Researcher: The target is an NlpC/P60 domain-containing protein from Flammeovirga.

Target sequence: MSSNSSTQQQEASDELPTMTTTQATGQSYNAAGKAKTALKTAWTFKGVKYKIGGTTKKGMDCSGLMLVSWQSANIQLPRTSQQQAKTGKYVPFGSLKPGDLVFFSGPGSNYIKHVGMISKVENGRKYFIHASTSKGVREDEISELYWKKYYKLGRRVH

Starting minibinder: QQEEIYKRRYEEAMEDIYEALKEQGFTEKEIQRVLRLLKKKGKEQGVEYKDMEPFLDLQLEDVVEEVRQ

Predicted starting complex, target first:
């Protein structure tokens, strides 16, 4: 049984769920590993300009960034922010941690308009990476009044 | 001091939106209409300069869709 491979030399297992006793998610056998992978991928797009429908270095939209980032961690997300807001499990604001998706509406609407991914939590401040329409892929602080005003929910997909 | 920084950031953000839409093939007429609607909505909502960047992030796609229709 690869068995012999249950040692660390078989760290490159393909099967995500096989058995997670050791968080043997070489390619994301544990939640922290998957989140680190997704965030690393998201940061490779830093500064990429906003493009409606974009999923590449030629241009990226908000849900596209989430999709390609988590795809690199072997988690397939749906294409739109509205669909992504229904994926995974709900996470209360106070429990958000790196990798969690965060969703926002806008004035006069309950529809999800924007999505980002928590990049770090420091001293109670929460930061997220997202595809800004004006500044491209960047990190912002969610607790700033305007972002917090339209914050709707968090999701953990890993 | 902070207001001037945020005003500059807003102006740069609008220029970046212009360039992004231009690169995506929007016409000059469409881009100018998008920018005008964004300014109008910001004024109507009383958005201060410090909040303009997140405002733009939450409004751009709706405004673009409105212009395309």
């Amino acid at each position: 049984m690869s068995s012999n491979s249950s040692t660390q030399q078989q760290e490159a297992s393909d099967e995500l769920p096989t058995m997670t006793t050791t968080q043997a998610t070489g390619q994301s056998y544990n939640a922290a590993g998957k989140a680190k992978t997704a965030l690393k991928t998201a940061w490779t797009f830093k500064g990429v300009k906003y493009k409606i429908g974009g999923t590449t270095k030629k241009g990226m939209d908000c849900s596209g960034l989430m999709l390609v980032s988590w795809q690199s961690a072997n988690i397939q997300l749906p294409r739109t922010s509205q669909q992504q807001a229904k994926t995974g499990k709900y996470v209360p604001f106070g429990s958000l941690k790196p990798g969690d998706l965060v969703f926002f509406s806008g004035p006069g609407s309950n529809y999800i308009k924007h999505v980002g991914m928590i990049s770090k939590v420091e001293n109670g401040r929460k930061y997220f990476i997202h595809a800004s329409t004006s500044k491209g892929v960047r990190e912002d602080e969610i607790s700033e009044l305007y972002w917090k005003k339209y914050y709707k929910l968090g999701r953990r997909v890993h | 001091q902070q207001e001037e920084i945020y005003k500059r950031r807003y102006e740069e953000a609008m220029e970046d939106i212009y360039e992004a839409l231009k690169e995506q093939g929007f016409t000059e007429k469409e881009i100018q209409r998008v920018l005008r609607l964004l300014k109008k909505k910001g004024k109507e909502q009383g958005v201060e300069y410090k909040d303009m960047e997140p405002f733009l992030d939450l409004q751009l796609e709706d405004v673009v869709e409105e212009v395309r229709q």

Every structure and every effect on binding discussed here comes from computation, not experiment.

In the first trial, would swapping the starting binder for its L60F variant improve our hit?

Modeller: Yes, an improvement is predicted. L60, on the binder's third helix, rests against target T133. Phenylalanine keeps that contact and also reaches target Y50 and I52. The broader ring probably covers this patch better, outweighing a lost hydrogen bond from the binder's L56 backbone to T133. This variant becomes the baseline.

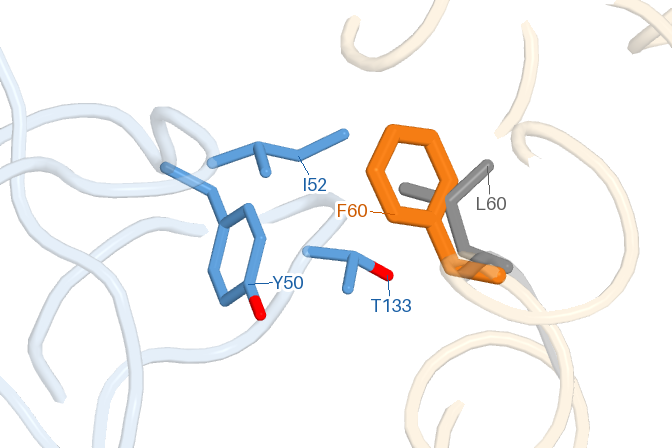
L60F beside target Y50, I52 and T133, with the old side chain gray, the new one orange and target residues blue. The close-ups each come from a single predicted structure, whose polar contacts are dashed; the text goes by what most predictions agree on, which may be fewer bonds.

Researcher: Suppose A13G is introduced. What happens to binding?

Modeller: It is expected to weaken, so A13 stays. Either residue at this first-helix position only grazes target S134 and K135. With glycine, however, binder D16 and I17 stop packing against S134, and D16 loses its salt bridge to K135, though binder E53 gains one. Glycine's flexibility may unsettle the helix.

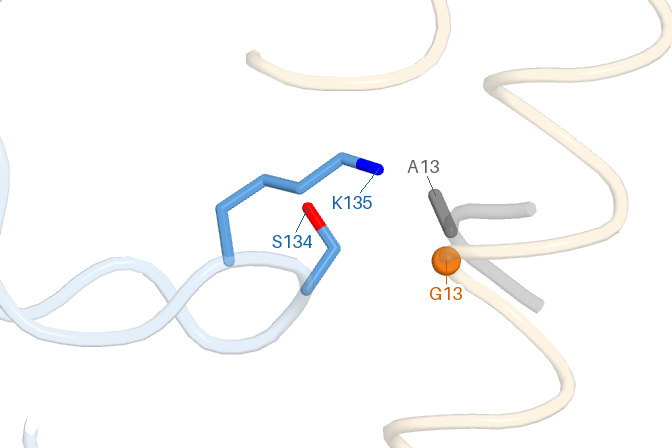
A13G near target S134 and K135.

Researcher: How would you describe the impact of D16N?

Modeller: Positive, by the prediction. This first-helix residue still lies against target S134, but trades its salt bridge with target K135 for a hydrogen bond to the S134 backbone. An amide can donate a hydrogen bond where a carboxylate cannot, and binder E53 now pairs with K135, perhaps making up for the missing charge. N16 joins the baseline.

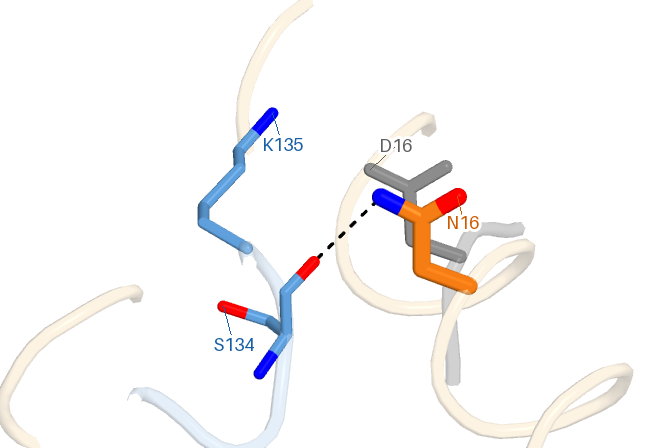
D16N with target S134 and K135.

Researcher: Would you keep the D57Q variant or drop it?

Modeller: Drop it; predicted binding suffers badly. D57, on the third helix, hydrogen-bonds to target S132 and T133, including the T133 backbone, and sits against target W147. Glutamine keeps the T133 bonds but exchanges the S132 bond for one to target H114. Binder I17 and E53 also lose their packing against target S134 and K135, respectively. The longer side chain may fit poorly enough to disturb its surroundings.

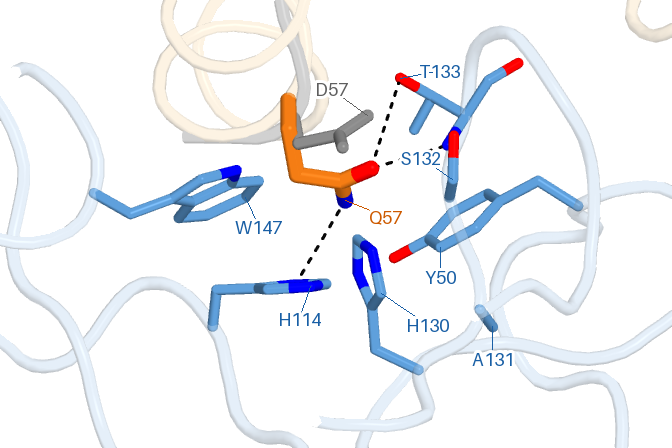
D57Q among target H114, S132, T133 and W147.

Researcher: Should E23A, L56F and D57E together be considered a gain-of-binding variant?

Modeller: No, a large loss is computed, and the baseline stands. E23A removes a salt bridge from the first helix to target K49. On the third helix, residue 56 only brushes target T133 either way, and E57 retains aspartate's hydrogen-bond partners. Elsewhere, binder F26 gains contact with target I52, while binder E53 loses its salt bridge to target R138. Extra length at 57 would explain both this trial and D57Q, but the substitutions here cannot be separated.

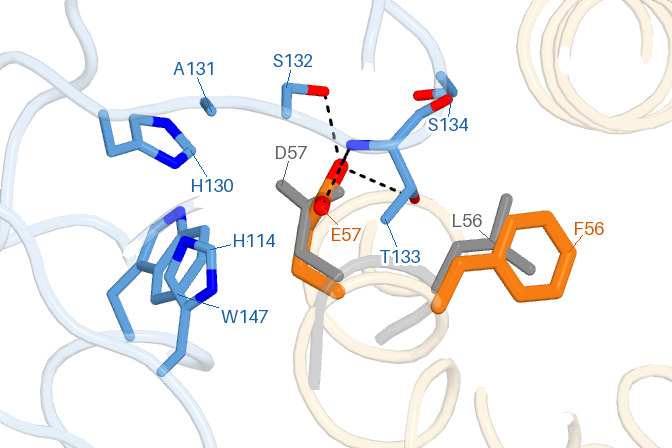
D57E and L56F near target H114, S132, T133 and W147.

Researcher: Would replacing the baseline with a variant carrying E44K, D51Y and Q59V improve our hit?

Modeller: No, it is modelled as a lateral change, and none is carried forward. Residue 44, on the second helix, has no lasting target contact with either charge. On the third helix, tyrosine at 51 adds target L145 to the existing contact with target Y146, and valine at 59 meets target P107 as glutamine does. Binder L58 slips off target S105. The extra packing brings no evident net benefit.

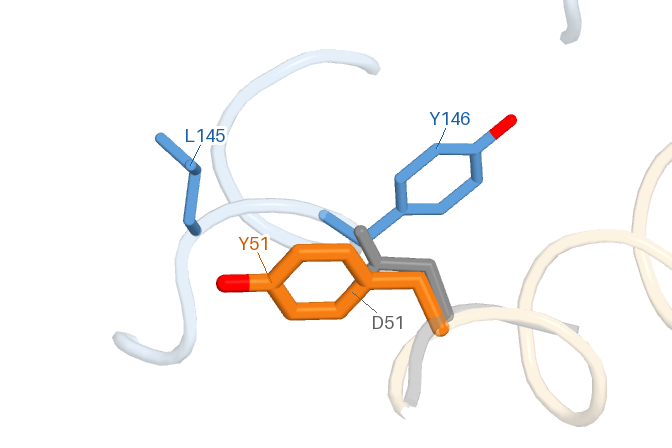
D51Y beside target L145 and Y146.

Researcher: Suppose R9A, A13H and D62S go in together. What happens?

Modeller: Predicted binding weakens sharply, so all are discarded. On the first helix, R9A removes a positive charge near target R138, and H13 packs against target S134 and K135, hydrogen-bonding to S134. On the third, D62S reduces packing and a salt bridge with target K113 to a hydrogen bond. Binder E53 also loses its bridge to K135 and ends up near the like charge of target D140. Lost charge pairing or crowding by histidine could be responsible, but neither is isolated.

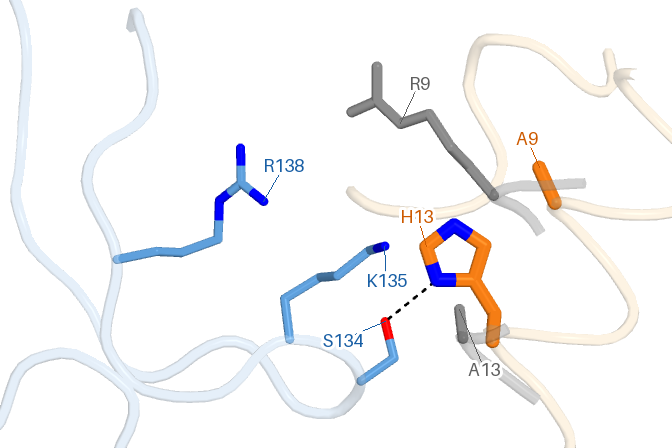
A13H and R9A with target S134, K135 and R138.

Researcher: How would you describe the combined impact of A20M, Q24N and E61D?

Modeller: Positive, according to the prediction, and all enter the baseline. On the first helix, M20 packs against target Y50, which alanine hardly reaches. N24 gives up a hydrogen bond to the Y50 backbone, keeps the one to the target I52 backbone, and rests against target K51 and I52. On the third helix, shortening binder E61 sacrifices its hydrogen bond to Y50 but ends a close approach to the target's own negatively charged D61.

Binder F26 gains contact with I52 as binder V64 loses it, and binder L58 trades target S105 and G106 for F104. Better nonpolar packing and less repulsion may both help, though no single substitution can take the credit.

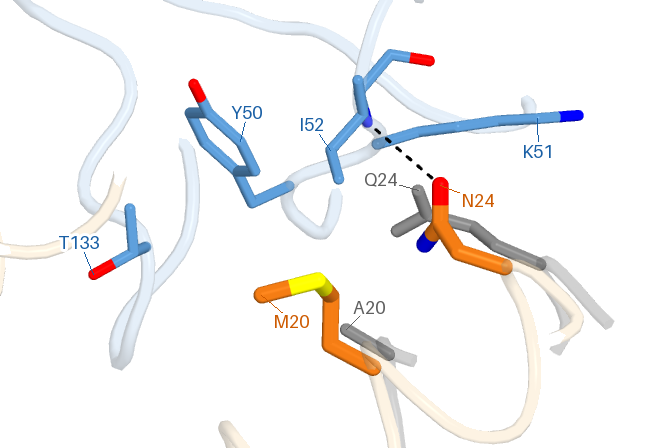
Q24N and A20M beside target Y50, K51, I52 and T133.

Researcher: Would you keep P54A or drop it?

Modeller: Either way; computed binding hardly shifts, and the baseline retains proline. Both residues at this third-helix position lie against target Y146 and W147, suggesting that a small nonpolar side chain is enough for those rings.

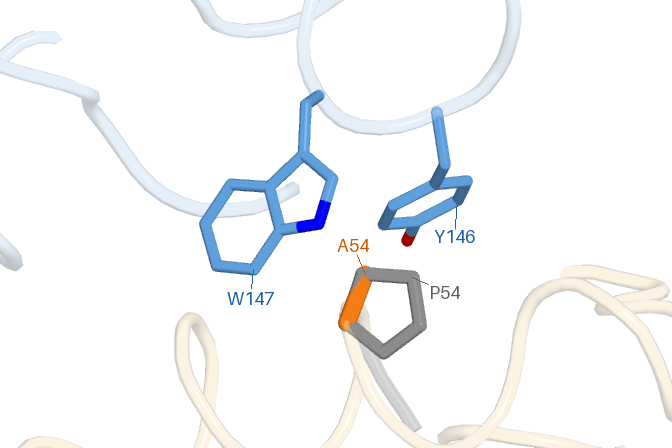
P54A beside target Y146 and W147.

Researcher: Should R36S count as a gain-of-binding variant?

Modeller: No, it is predicted to be neutral, and R36 stays. Neither side chain at this second-helix position engages the target steadily, which probably explains the indifference. Binder N24 loses its packing against target I52 at no apparent cost.

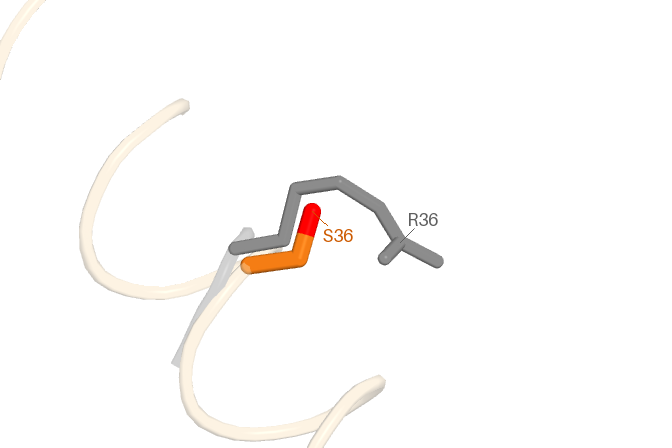
R36S, with no target residue close enough to be drawn.

Researcher: Would swapping the baseline for the E53A variant improve our hit?

Modeller: No, the prediction is a setback, so we keep E53. From the third helix, it forms salt bridges with target K135 and R138. Alanine still touches K135 but cannot pair with either charge, which is the likeliest cause. Binder F55 also loses contact with target P107, and binder L58 with target F104.

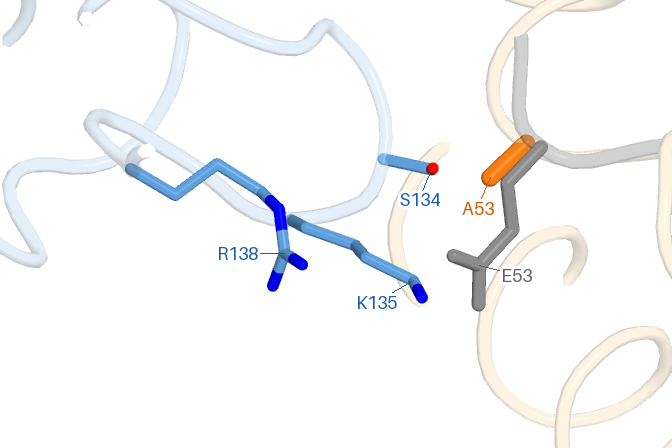
E53A near target S134, K135 and R138.

Researcher: Suppose M20I is introduced. What happens to binding?

Modeller: It weakens in the model, and M20 remains. Both side chains meet target Y50, so that contact alone doesn't explain it. Binder N24 stops packing against target I52, but that also happens harmlessly with R36S. Binder D57 comes near the like charge of target D140. Possibly branched isoleucine adapts to this surface less well than flexible methionine.

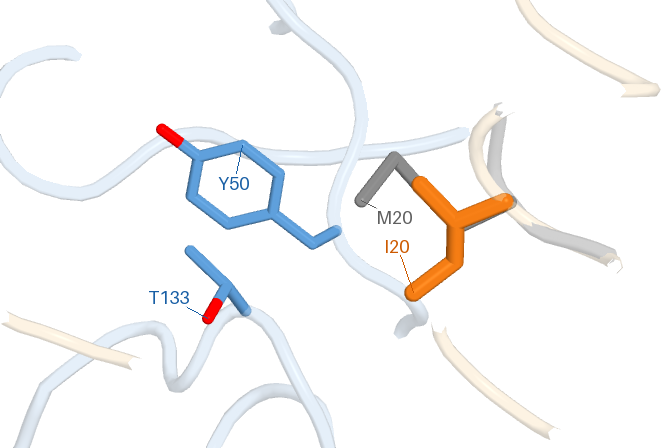
M20I with target Y50 and T133.

Researcher: How would you describe the impact of Q59T?

Modeller: Negligible, as computed, so the baseline keeps Q59. Glutamine and threonine both merely skim target P107, and binder N24 again loses its packing against target I52. With Q59V also part of a neutral trial, this position seems to contribute little.

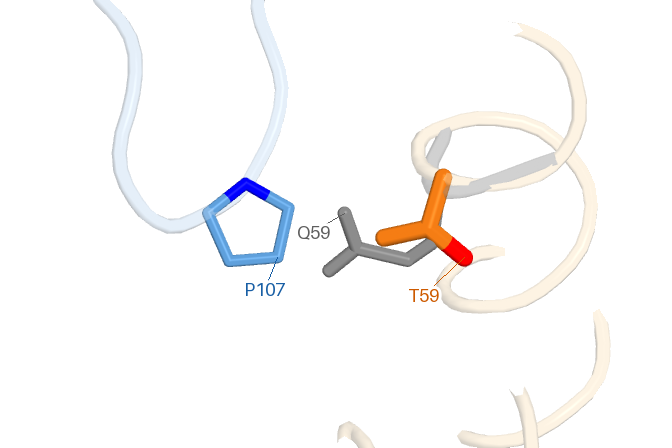
Q59T near target P107.

Researcher: Would you keep the F60A variant or drop it?

Modeller: Drop it; modelled binding falls steeply. In this baseline, F60 lies against target I52 and T133, whereas alanine reaches only T133. Binder M20 picks up I52 and binder Q59 settles against target P107, but binder L58 loses target F104 and binder D57 nears target D140. Removing the ring probably leaves a gap that its neighbours cannot fill.

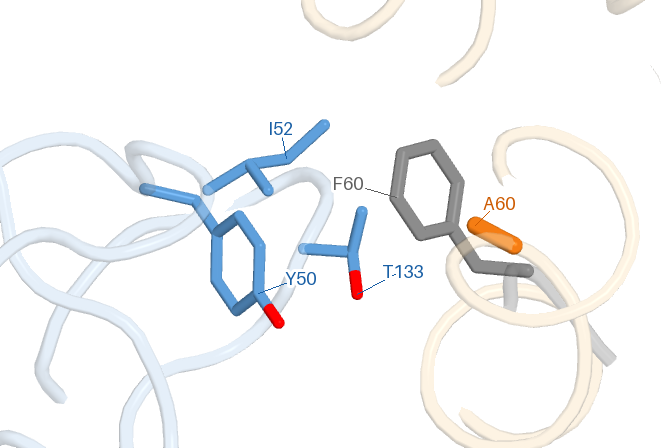
F60A beside target Y50, I52 and T133.

Researcher: Should F60L be considered a gain-of-binding variant?

Modeller: No, it is predicted to lose binding, though less than F60A, and F60 stays. Restoring leucine keeps target T133 but gives up target I52. Binder I17 gains contact with T133, while binder L58 loses target F104. Phenylalanine over leucine over alanine is the order expected if this patch rewards hydrophobic bulk.

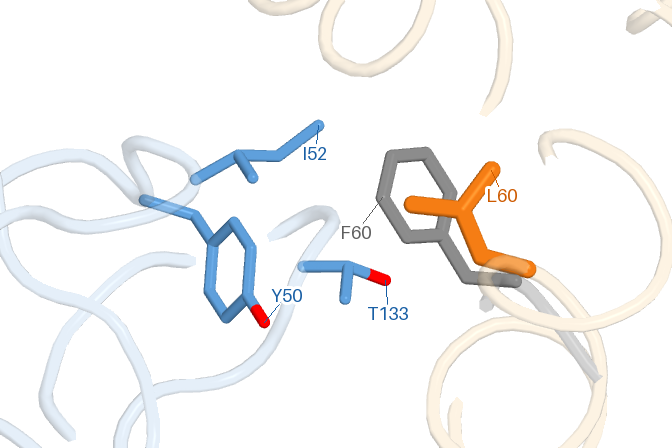
F60L beside target Y50, I52 and T133.

Researcher: Would exchanging the baseline for a variant with T27S, G42Q and P54A improve our hit?

Modeller: No, it is a sideways move in the prediction, and none is adopted. Binder residues 27, in a loop, and 42, on the second helix, have no persistent target contact before or after. A54 again preserves the packing against target Y146 and W147. Binder I17 gains target T133 and binder F55 loses target P107, with little net effect.

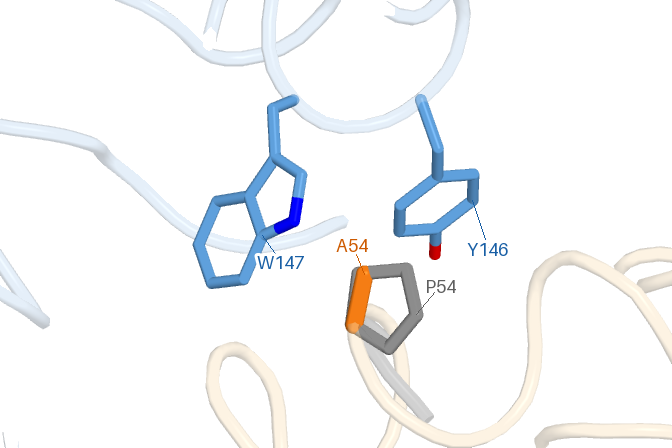
P54A with target Y146 and W147.

Researcher: Which design is best overall?

Modeller: The one carrying D16N, A20M, Q24N, L60F and E61D. Its predicted binding is far better than that of the starting design, and its interface is modelled with confidence.

Final design: QQEEIYKRRYEEAMENIYEMLKENGFTEKEIQRVLRLLKKKGKEQGVEYKDMEPFLDLQFDDVVEEVRQ

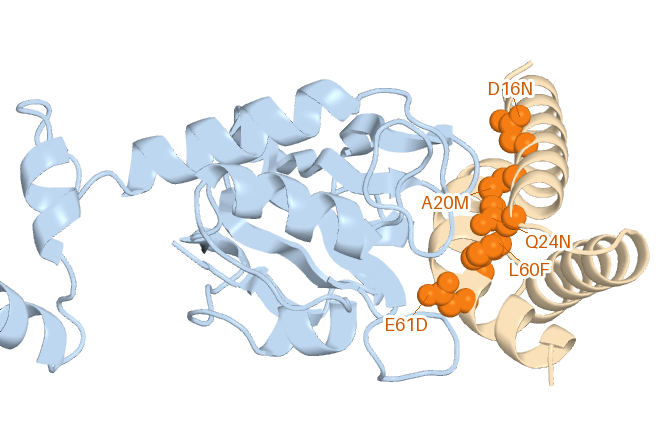
The whole final complex, with the target pale blue, the binder pale orange and side chains that differ from the start as orange spheres.

Researcher: What does this target want from a binder?

Modeller: The predictions favor an interface carried by the binder's third helix, with support from the first. On the third, they favor an aromatic ring at 60 against target I52 and T133, a short aspartate at 57 bonding to target S132 and T133, and an acidic residue at 53 pairing with target K135 and R138. Binder L58 nestles among target F104, H114, Y146, W147 and Y150, and binder D62 pairs with target K113, although no trial isolates either.

On the first helix, they favor asparagine at 16 for the target S134 backbone, alanine over glycine at 13, and methionine over isoleucine at 20 against target Y50. Binder N24 and D61 are supported only as a set with M20.

The changes to avoid are lengthening 57, shrinking 60 and removing the charge at 53. The substitutions tried at binder positions 27, 36, 42, 44, 51, 54 and 59, alone or in groups, leave predicted binding about the same.